Antibody variants against an HTH cro/C1-type domain-containing protein

The target is an HTH cro/C1-type domain-containing protein: MSQQHRKWNELVKERIEKRGWSQTDLAIVVGVSPSTITQLFKDGKGSDDLKLRINKKLRINEPWEKFED

The starting antibody Fv is: VH: QVQLVQSGAEVKKPGASVKVSCKGSGYTFASKAIHWVRQAPGQRLEWIGEINPKDGSTRYNQKFKGRVTLTVDISASTAYMELSSLRSEDTAVYYCARATSHIPMLEIWGQGTLVTVSS VL: DVVMTQSPLSLPVTPGEPASISCRSSQSLPKRYGLPLLNWYLQKPGQSPQLLIYGASYRVSGVPDRFSGSGSGTDFTLKISRVEAEDVGVYYCMQTSQYPFTFGQGTKVEIK

Here is the predicted structure of the unmutated complex.
């Protein structure tokens, strides 16, 4: 899993914690199974559409390039 | 890791009260509701009520309203259930559980607290 | 109150064979976020209940795919495609559509 994905995962986890959401809450909100969220966090796998929906729901406005180093 | 750790077993006489604690760790305690569920020997699970730690708002199963009080101490990350005017039929294992926000489901459970009411 | 009725109440199974548990509600269970307000829990011997399935059909992370849930309205089913020794315990359905939240009687699954 790339450094980009680790940084993005940390931001996502931070944002759901502030909202009082579990990862299951995130799965419900974006309309996927809980295992899809687990695979996203563990393996960095997931469609661009899924990542876009997560960013929209969590108000993550940072472009993907910001997670590069 | 997220955990709910409950206080130890209690033995009480009829007419007494019991207060069970439920300490949360590994998450922001104020962010999620705590539900209470009991299980008498050989019986089904029975929902007692819920409390939102953020504002202290509660909802009770009417079966227990008047005898049960749910409270929280946010600084201690602890929820409490107090059941008064105990009867022998209140003998049960009492569980706390953390609920999800969007659809109510009890995703993390405490280990349970046996309350025995006997004369 | 919404009454939840499970059948069977006792389910002895041979390892490797399928199991099916029915849960029927006294009222139709509405959906939220497109999901019926019906959950399934497993209570293994000597343990606290653990959430298996929410929304009638969604497995919680870490739950094996041999578990599947289905149903809507008043009729819900939990299936185990091939029962393993670790699956023994009491299974409960739970509705969260209206207060008080209510559980079925439980179905005790055990190895025969």
């Amino acid at each position: 899993m790339s450094q980009q994905h680790r940084k993005w995962n940390e931001l996502v986890k931070e944002r759901i914690e502030k909202r009082g959401w579990s990862q299951t809450d995130l799965a419900i909100v974006v309309g996927v199974s809980p295992s899809t969220i687990t695979q996203l966090f563990k393996d960095g796998k997931g469609s661009d559409d899924l990542k876009l929906r997560i960013n929209k729901k969590l108000r993550i406005n940072e472009p993907w390039e910001k997670f590069e180093d | 890791q997220v955990q709910l750790v409950q206080s130890g077993a209690e033995v009480k006489k009829p007419g007494a009260s019991v207060k069970v604690s439920c300490k949360g760790s590994g998450y922001t305690f104020a962010s999620k509701a705590i539900h209470w569920v009991r299980q008498a020997p050989g019986q089904r699970l029975e929902w007692i009520g819920e409390i939102n730690p953020k504002d202290g708002s509660t909802r009770y199963n009417q079966k227990f309203k008047g005898r049960v009080t749910l409270t929280v101490d946010i600084s201690a990350s602890t929820a409490y259930m107090e059941l008064s005017s105990l009867r022998s039929e209140d003998t049960a294992v009492y569980y706390c559980a953390r609920a999800t926000s969007h659809i109510p489901m009890l995703e993390i459970w405490g280990q349970g607290t046996l309350v025995t009411v006997s004369s | 109150d919404v009454v939840m009725t499970q059948s069977p109440l006792s389910l002895p199974v041979t390892p490797g064979e399928p199991a099916s548990i029915s849960c029927r509600s006294s009222q139709s269970l509405p959906k939220r976020y497109g999901l019926p307000l019906l959950n399934w829990y497993l209570q293994k011997p000597g343990q606290s209940p653990q959430l298996l399935i929410y929304g009638a059909s969604y497995r919680v992370s870490g739950v094996p795919d041999r578990f599947s849930g289905s149903g809507s309205g008043t009729d819900f089913t939990l299936k185990i495609s091939r029962v393993e020794a670790e699956d023994v315990g009491v299974y409960y359905c739970m509705q969260t559509s209206q207060y008080p939240f209510t559980f079925g009687q439980g179905t005790k699954v055990e190895i025969k």

All structures and outcomes here are computed, so experiments could tell a different story.

1. Does L:V60M help or harm binding? (H: and L: mark the antibody's heavy and light chains, each numbered sequentially; target residues have no prefix.) L:V60 sits in CDR-L2, its contacts unknown because the starting antibody cannot be placed reliably on the target. The mutation is predicted to help, and this variant becomes the incumbent, the design to beat. L:M60 only grazes T24, so its longer reach may contribute, but that hardly explains the whole gain.

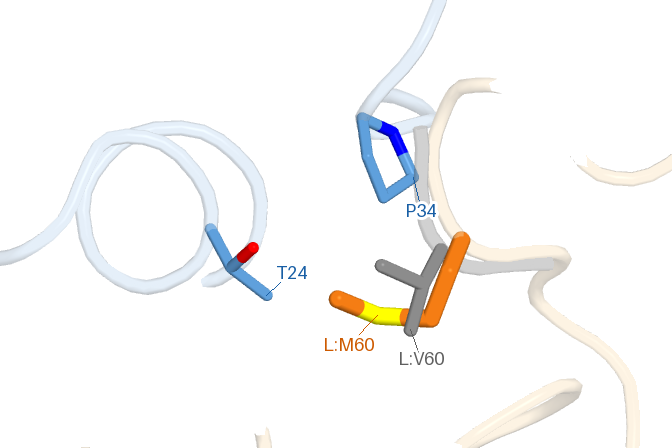
L:V60M with target T24 and P34, showing the old side chain in gray, the new one in orange and target residues in blue. The close-ups each come from a single predicted structure, whose polar contacts are dashed; the text follows the consensus of the predictions, so the two can differ.

2. Would you expect H:K32L to destabilise the complex? This CDR-H1 lysine rests against the target loop of G20, W21 and S22. No, predicted stability stays about the same, and the incumbent stands. Leucine holds only S22, and H:T28 loses its backbone hydrogen bond to E17. Gains elsewhere may compensate: H:T100 meets T24, while H:S101 and H:E107 hydrogen-bond to D25 and T24, respectively.

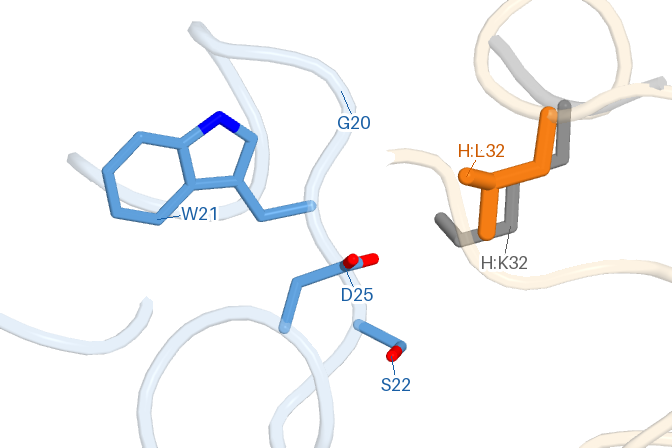
H:K32L with target G20, W21, S22 and D25.

3. How does H:T100P affect recognition of the target? The threonine, in CDR-H3, lies against D25. Predicted recognition suffers badly. No dependable binding arrangement emerges, perhaps because proline restricts the backbone and removes a hydroxyl where the loop needs to fit closely.

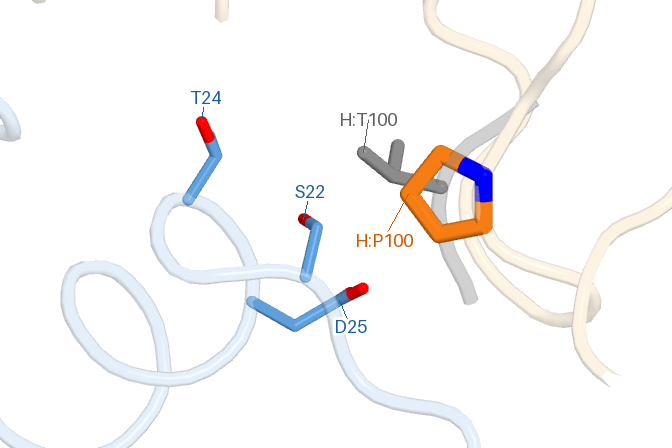
H:T100P laid onto the incumbent's pose, with target S22, T24 and D25.

4. Keep or toss L:Y58V, which replaces a CDR-L2 tyrosine that leans on S33? Keep: modelled binding improves, making this the incumbent. Valine sits against P34 instead, and H:S101 trades a hydrogen bond to the G20 backbone for one to D25. A compact nonpolar side chain plausibly suits the proline ring and lets the antibody settle differently.

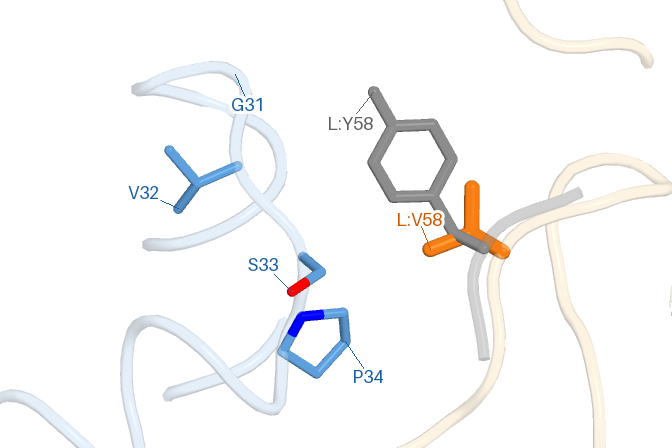
L:Y58V with target G31, V32, S33 and P34.

5. Is L:S61F a help or a hindrance? This CDR-L2 serine touches P34 and hydrogen-bonds to T38, both in a target helix. The mutation harms predicted binding. Phenylalanine lies against T38 but gives up the hydrogen bond and the P34 contact, suggesting that bulk is a poor substitute for a well-placed hydroxyl.

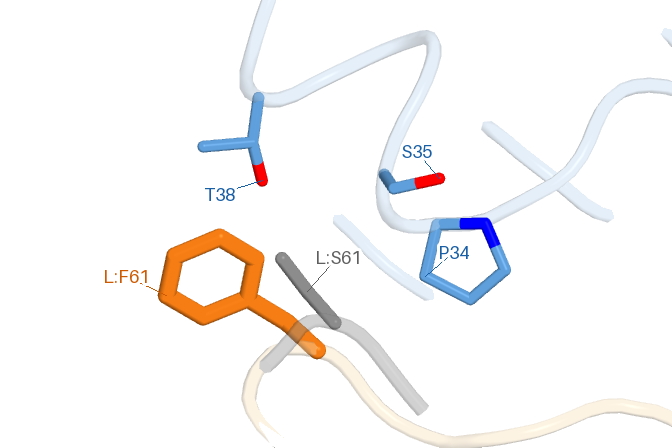
L:S61F with target P34, S35 and T38.

6. Should L:M60H make the complex less stable? In the incumbent, this CDR-L2 methionine nestles against T24. Yes, the complex is predicted to be destabilised. Histidine only brushes T24, and neighbouring L:S61 loses contact with P34. A flexible, nonpolar chain probably fits this spot better than a rigid, polar ring.

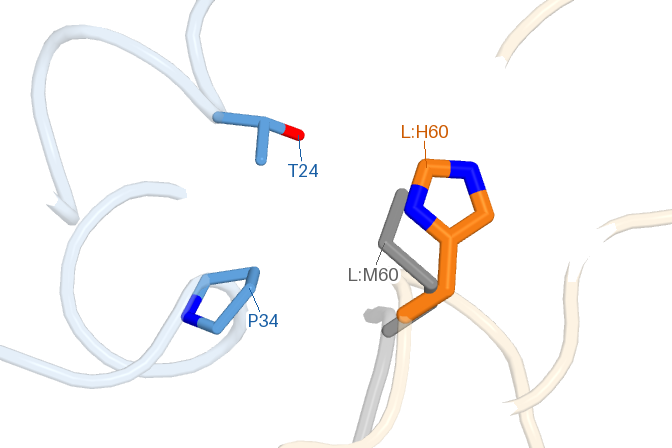
L:M60H with target T24 and P34.

7. What happens to recognition with H:M105Q, at a CDR-H3 methionine that also presses on T24? Computed recognition falls sharply. Glutamine makes only glancing contact with T24 and I28. The two side chains are similar in length, so polarity is the likely problem: an amide is costly to shield from water without a hydrogen-bond partner.

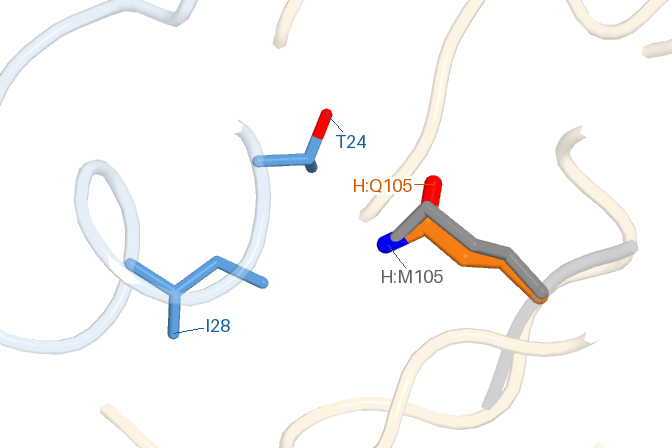
H:M105Q with target T24 and I28.

8. Is L:Y54I one to keep or toss? This framework tyrosine spans T24, I28 and P34. Toss: predicted binding is far worse. Isoleucine retains only I28. It is hydrophobic too, but apparently cannot bridge these helical target residues as the broad aromatic ring does.

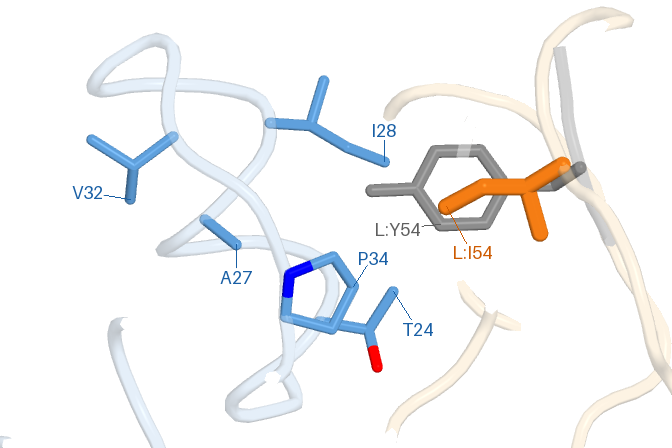
L:Y54I with target T24, A27, I28, V32 and P34.

9. Does binding gain or lose from H:T100Y, at the CDR-H3 threonine that contacts D25? It is predicted to lose heavily. The antibody can no longer be placed with confidence, so there are no new contacts to read. With both proline and tyrosine faring badly, the position may need a small residue that leaves the backbone unstrained.

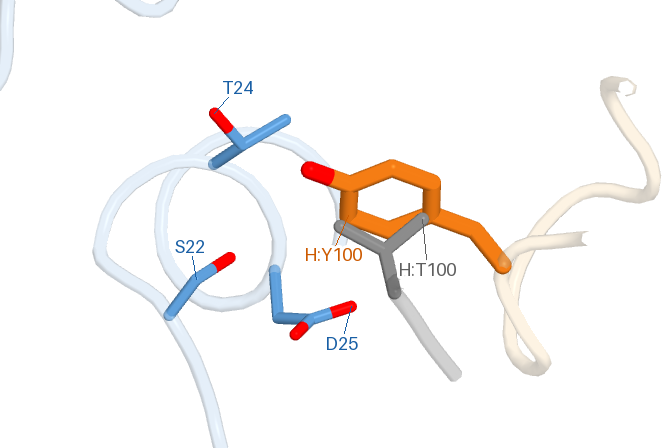
H:T100Y with target S22, T24 and D25.

10. Would L:R59Y destabilise the complex? The arginine, in CDR-L2, just skims P34. Yes, and severely in the prediction, which leaves the variant without a reliable position on the target. So faint a contact does not explain the loss. The arginine may instead support the shape of its own loop.

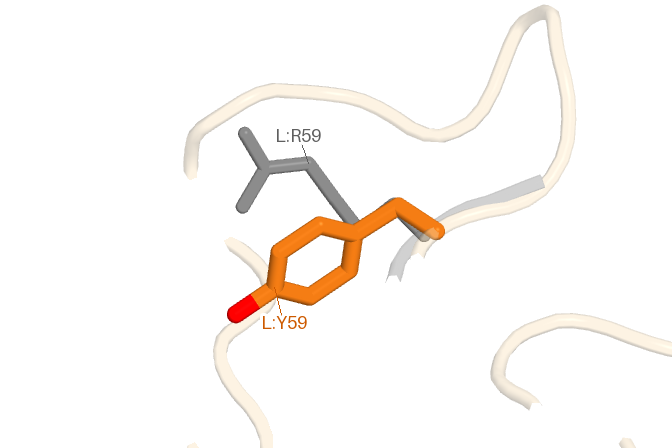
L:R59Y laid onto the incumbent's pose, with no target residue close enough to draw.

11. How well is the target recognised after H:Y27K? This CDR-H1 tyrosine makes marginal contact with E17. Less well, according to the prediction. Lysine hardly reaches E17 either, despite their opposite charges. H:T28 exchanges its hydrogen bonds to E17 for simple packing, and H:S101 loses its bond to D25, though H:K32 gains packing against G20. The aromatic ring may help hold the loop in position for hydrogen bonding.

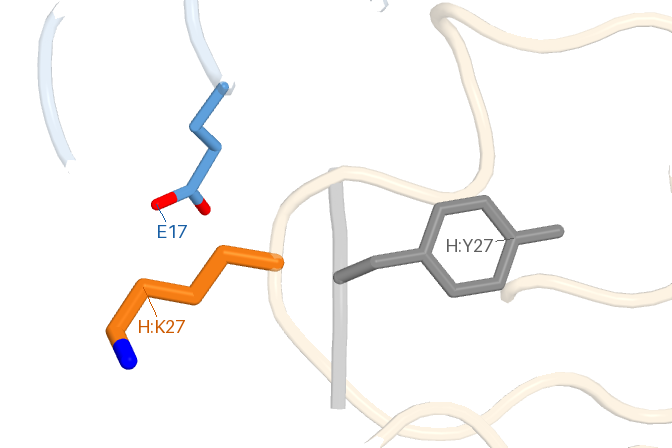
H:Y27K with target E17, the incumbent laid onto the variant's pose.

12. Should H:K32H be kept or tossed? The CDR-H1 lysine now hydrogen-bonds to the G20 backbone and lies along W21 and S22. Kept: predicted binding improves, and the variant takes over as incumbent. Histidine fits against G20 and W21, while H:T28 adds packing against E17. Since leucine makes no clear difference in an earlier background, the benefit may come from setting a flat ring against this loop, rather than just shortening the side chain.

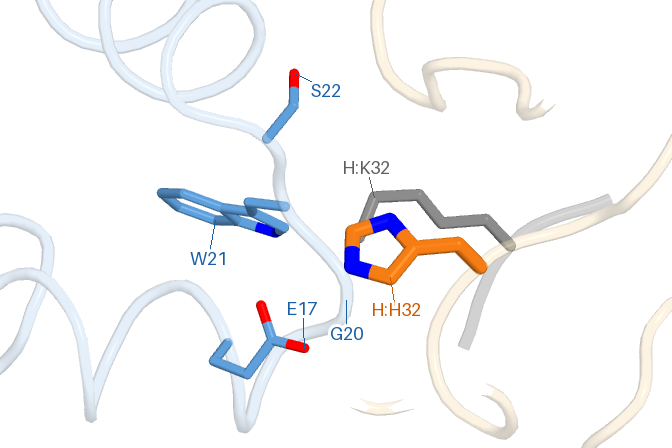
H:K32H with target E17, G20, W21 and S22.

13. Does H:R98Y help or hurt? This arginine, at the base of CDR-H3, has only a light touch on S22. It hurts predicted binding greatly, and no trustworthy arrangement of the complex remains. Direct contacts offer little explanation, although an arginine here often braces CDR-H3 in antibodies, a job tyrosine may be unable to do.

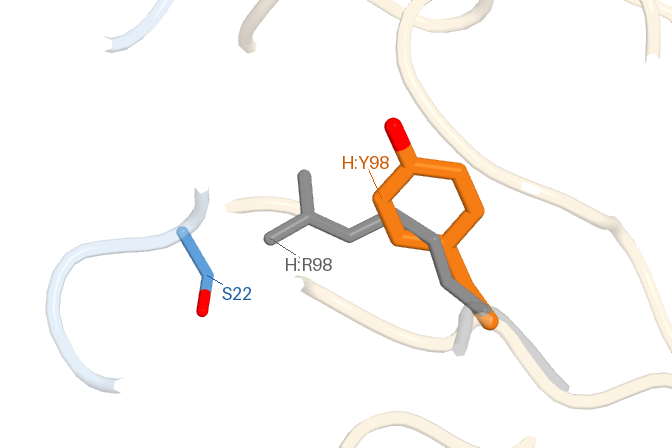
H:R98Y laid onto the incumbent's pose, with target S22.

14. Would you expect a less stable complex from H:T28I? This CDR-H1 threonine packs against E17 and makes both backbone and side-chain hydrogen bonds with it. No, computed stability is essentially unchanged, so the incumbent keeps its threonine. Isoleucine preserves the packing and the backbone bond, suggesting that the hydroxyl's bond is dispensable.

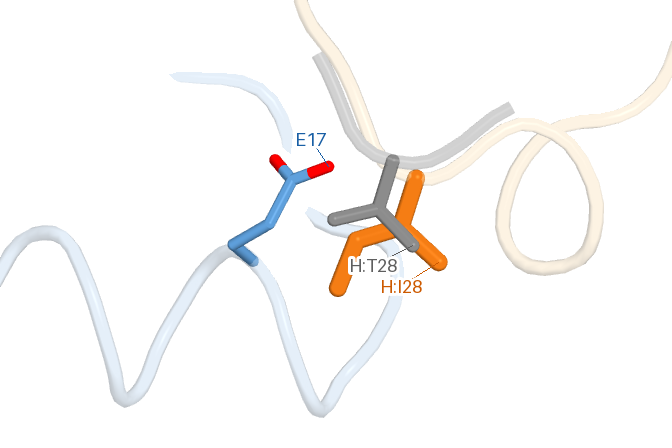
H:T28I with target E17.

15. What does H:M105L do for recognition? The CDR-H3 methionine it replaces rests on T24. Predicted recognition improves, giving a new incumbent. Leucine only grazes T24 and I28, and H:H102 loses its packing against I28, so the contacts do not account for the gain. Glutamine makes similar light contacts and fares far worse, which points to a nonpolar site where the less flexible leucine may fit better than methionine.

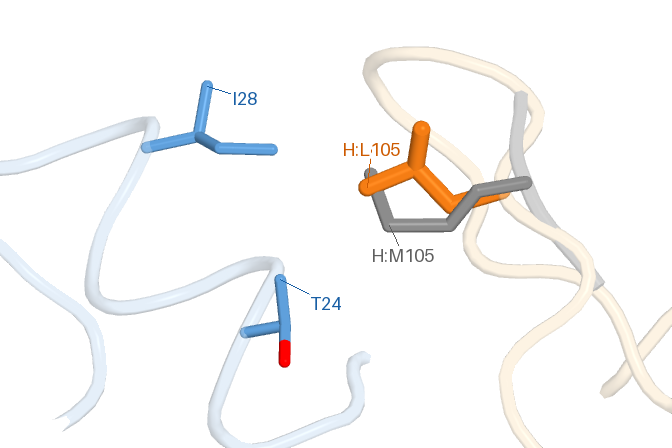
H:M105L with target T24 and I28.

The best design overall carries L:V60M, L:Y58V, H:K32H and H:M105L. It ranks far above the start, with a moderately confident predicted interface. Its sequence is: VH: QVQLVQSGAEVKKPGASVKVSCKGSGYTFASHAIHWVRQAPGQRLEWIGEINPKDGSTRYNQKFKGRVTLTVDISASTAYMELSSLRSEDTAVYYCARATSHIPLLEIWGQGTLVTVSS VL: DVVMTQSPLSLPVTPGEPASISCRSSQSLPKRYGLPLLNWYLQKPGQSPQLLIYGASVRMSGVPDRFSGSGSGTDFTLKISRVEAEDVGVYYCMQTSQYPFTFGQGTKVEIK

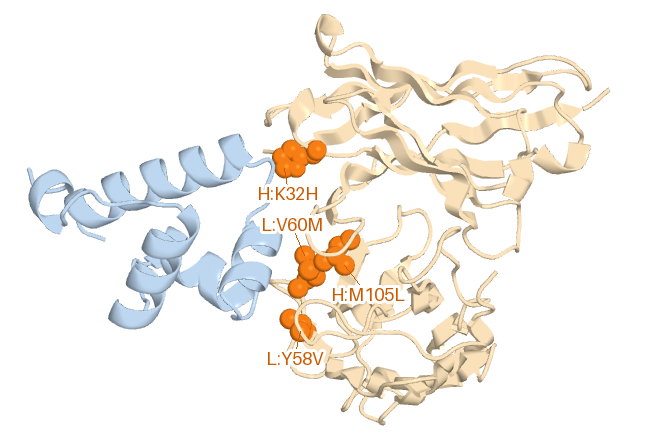
The final complex, with the target in pale blue, the antibody in pale orange and side chains that differ from the start as orange spheres.

So what does this target want from a binder? The predictions favor an interface centred on its helical T24, D25 and I28. CDR-H3 supplies polar partners, with H:S101 and H:H102 hydrogen-bonding to D25 and H:E107 to S22 and T24, while H:I103 and L:Y33 cover I28. None of these antibody positions is varied here, so their roles rest on the modelled structure alone.

Among the tested positions, the predictions favor a small threonine at H:100, a nonpolar leucine at H:105, a flexible methionine at L:60 and a broad aromatic ring at L:54, all near T24. Around P34 and T38, they prefer a compact valine at L:58 and a hydrogen-bonding serine at L:61. Histidine at H:32 suits G20 and W21, and H:28 accepts threonine or isoleucine, both of which keep the backbone bond to E17.

The changes to avoid, on these predictions, are proline or a large ring at H:100, polar replacements at H:105 or L:60, bulk at L:61 and loss of the ring at L:54. Be wary, too, of replacing H:Y27, H:R98 or L:R59, which hardly meet the target but may hold the binding loops in shape.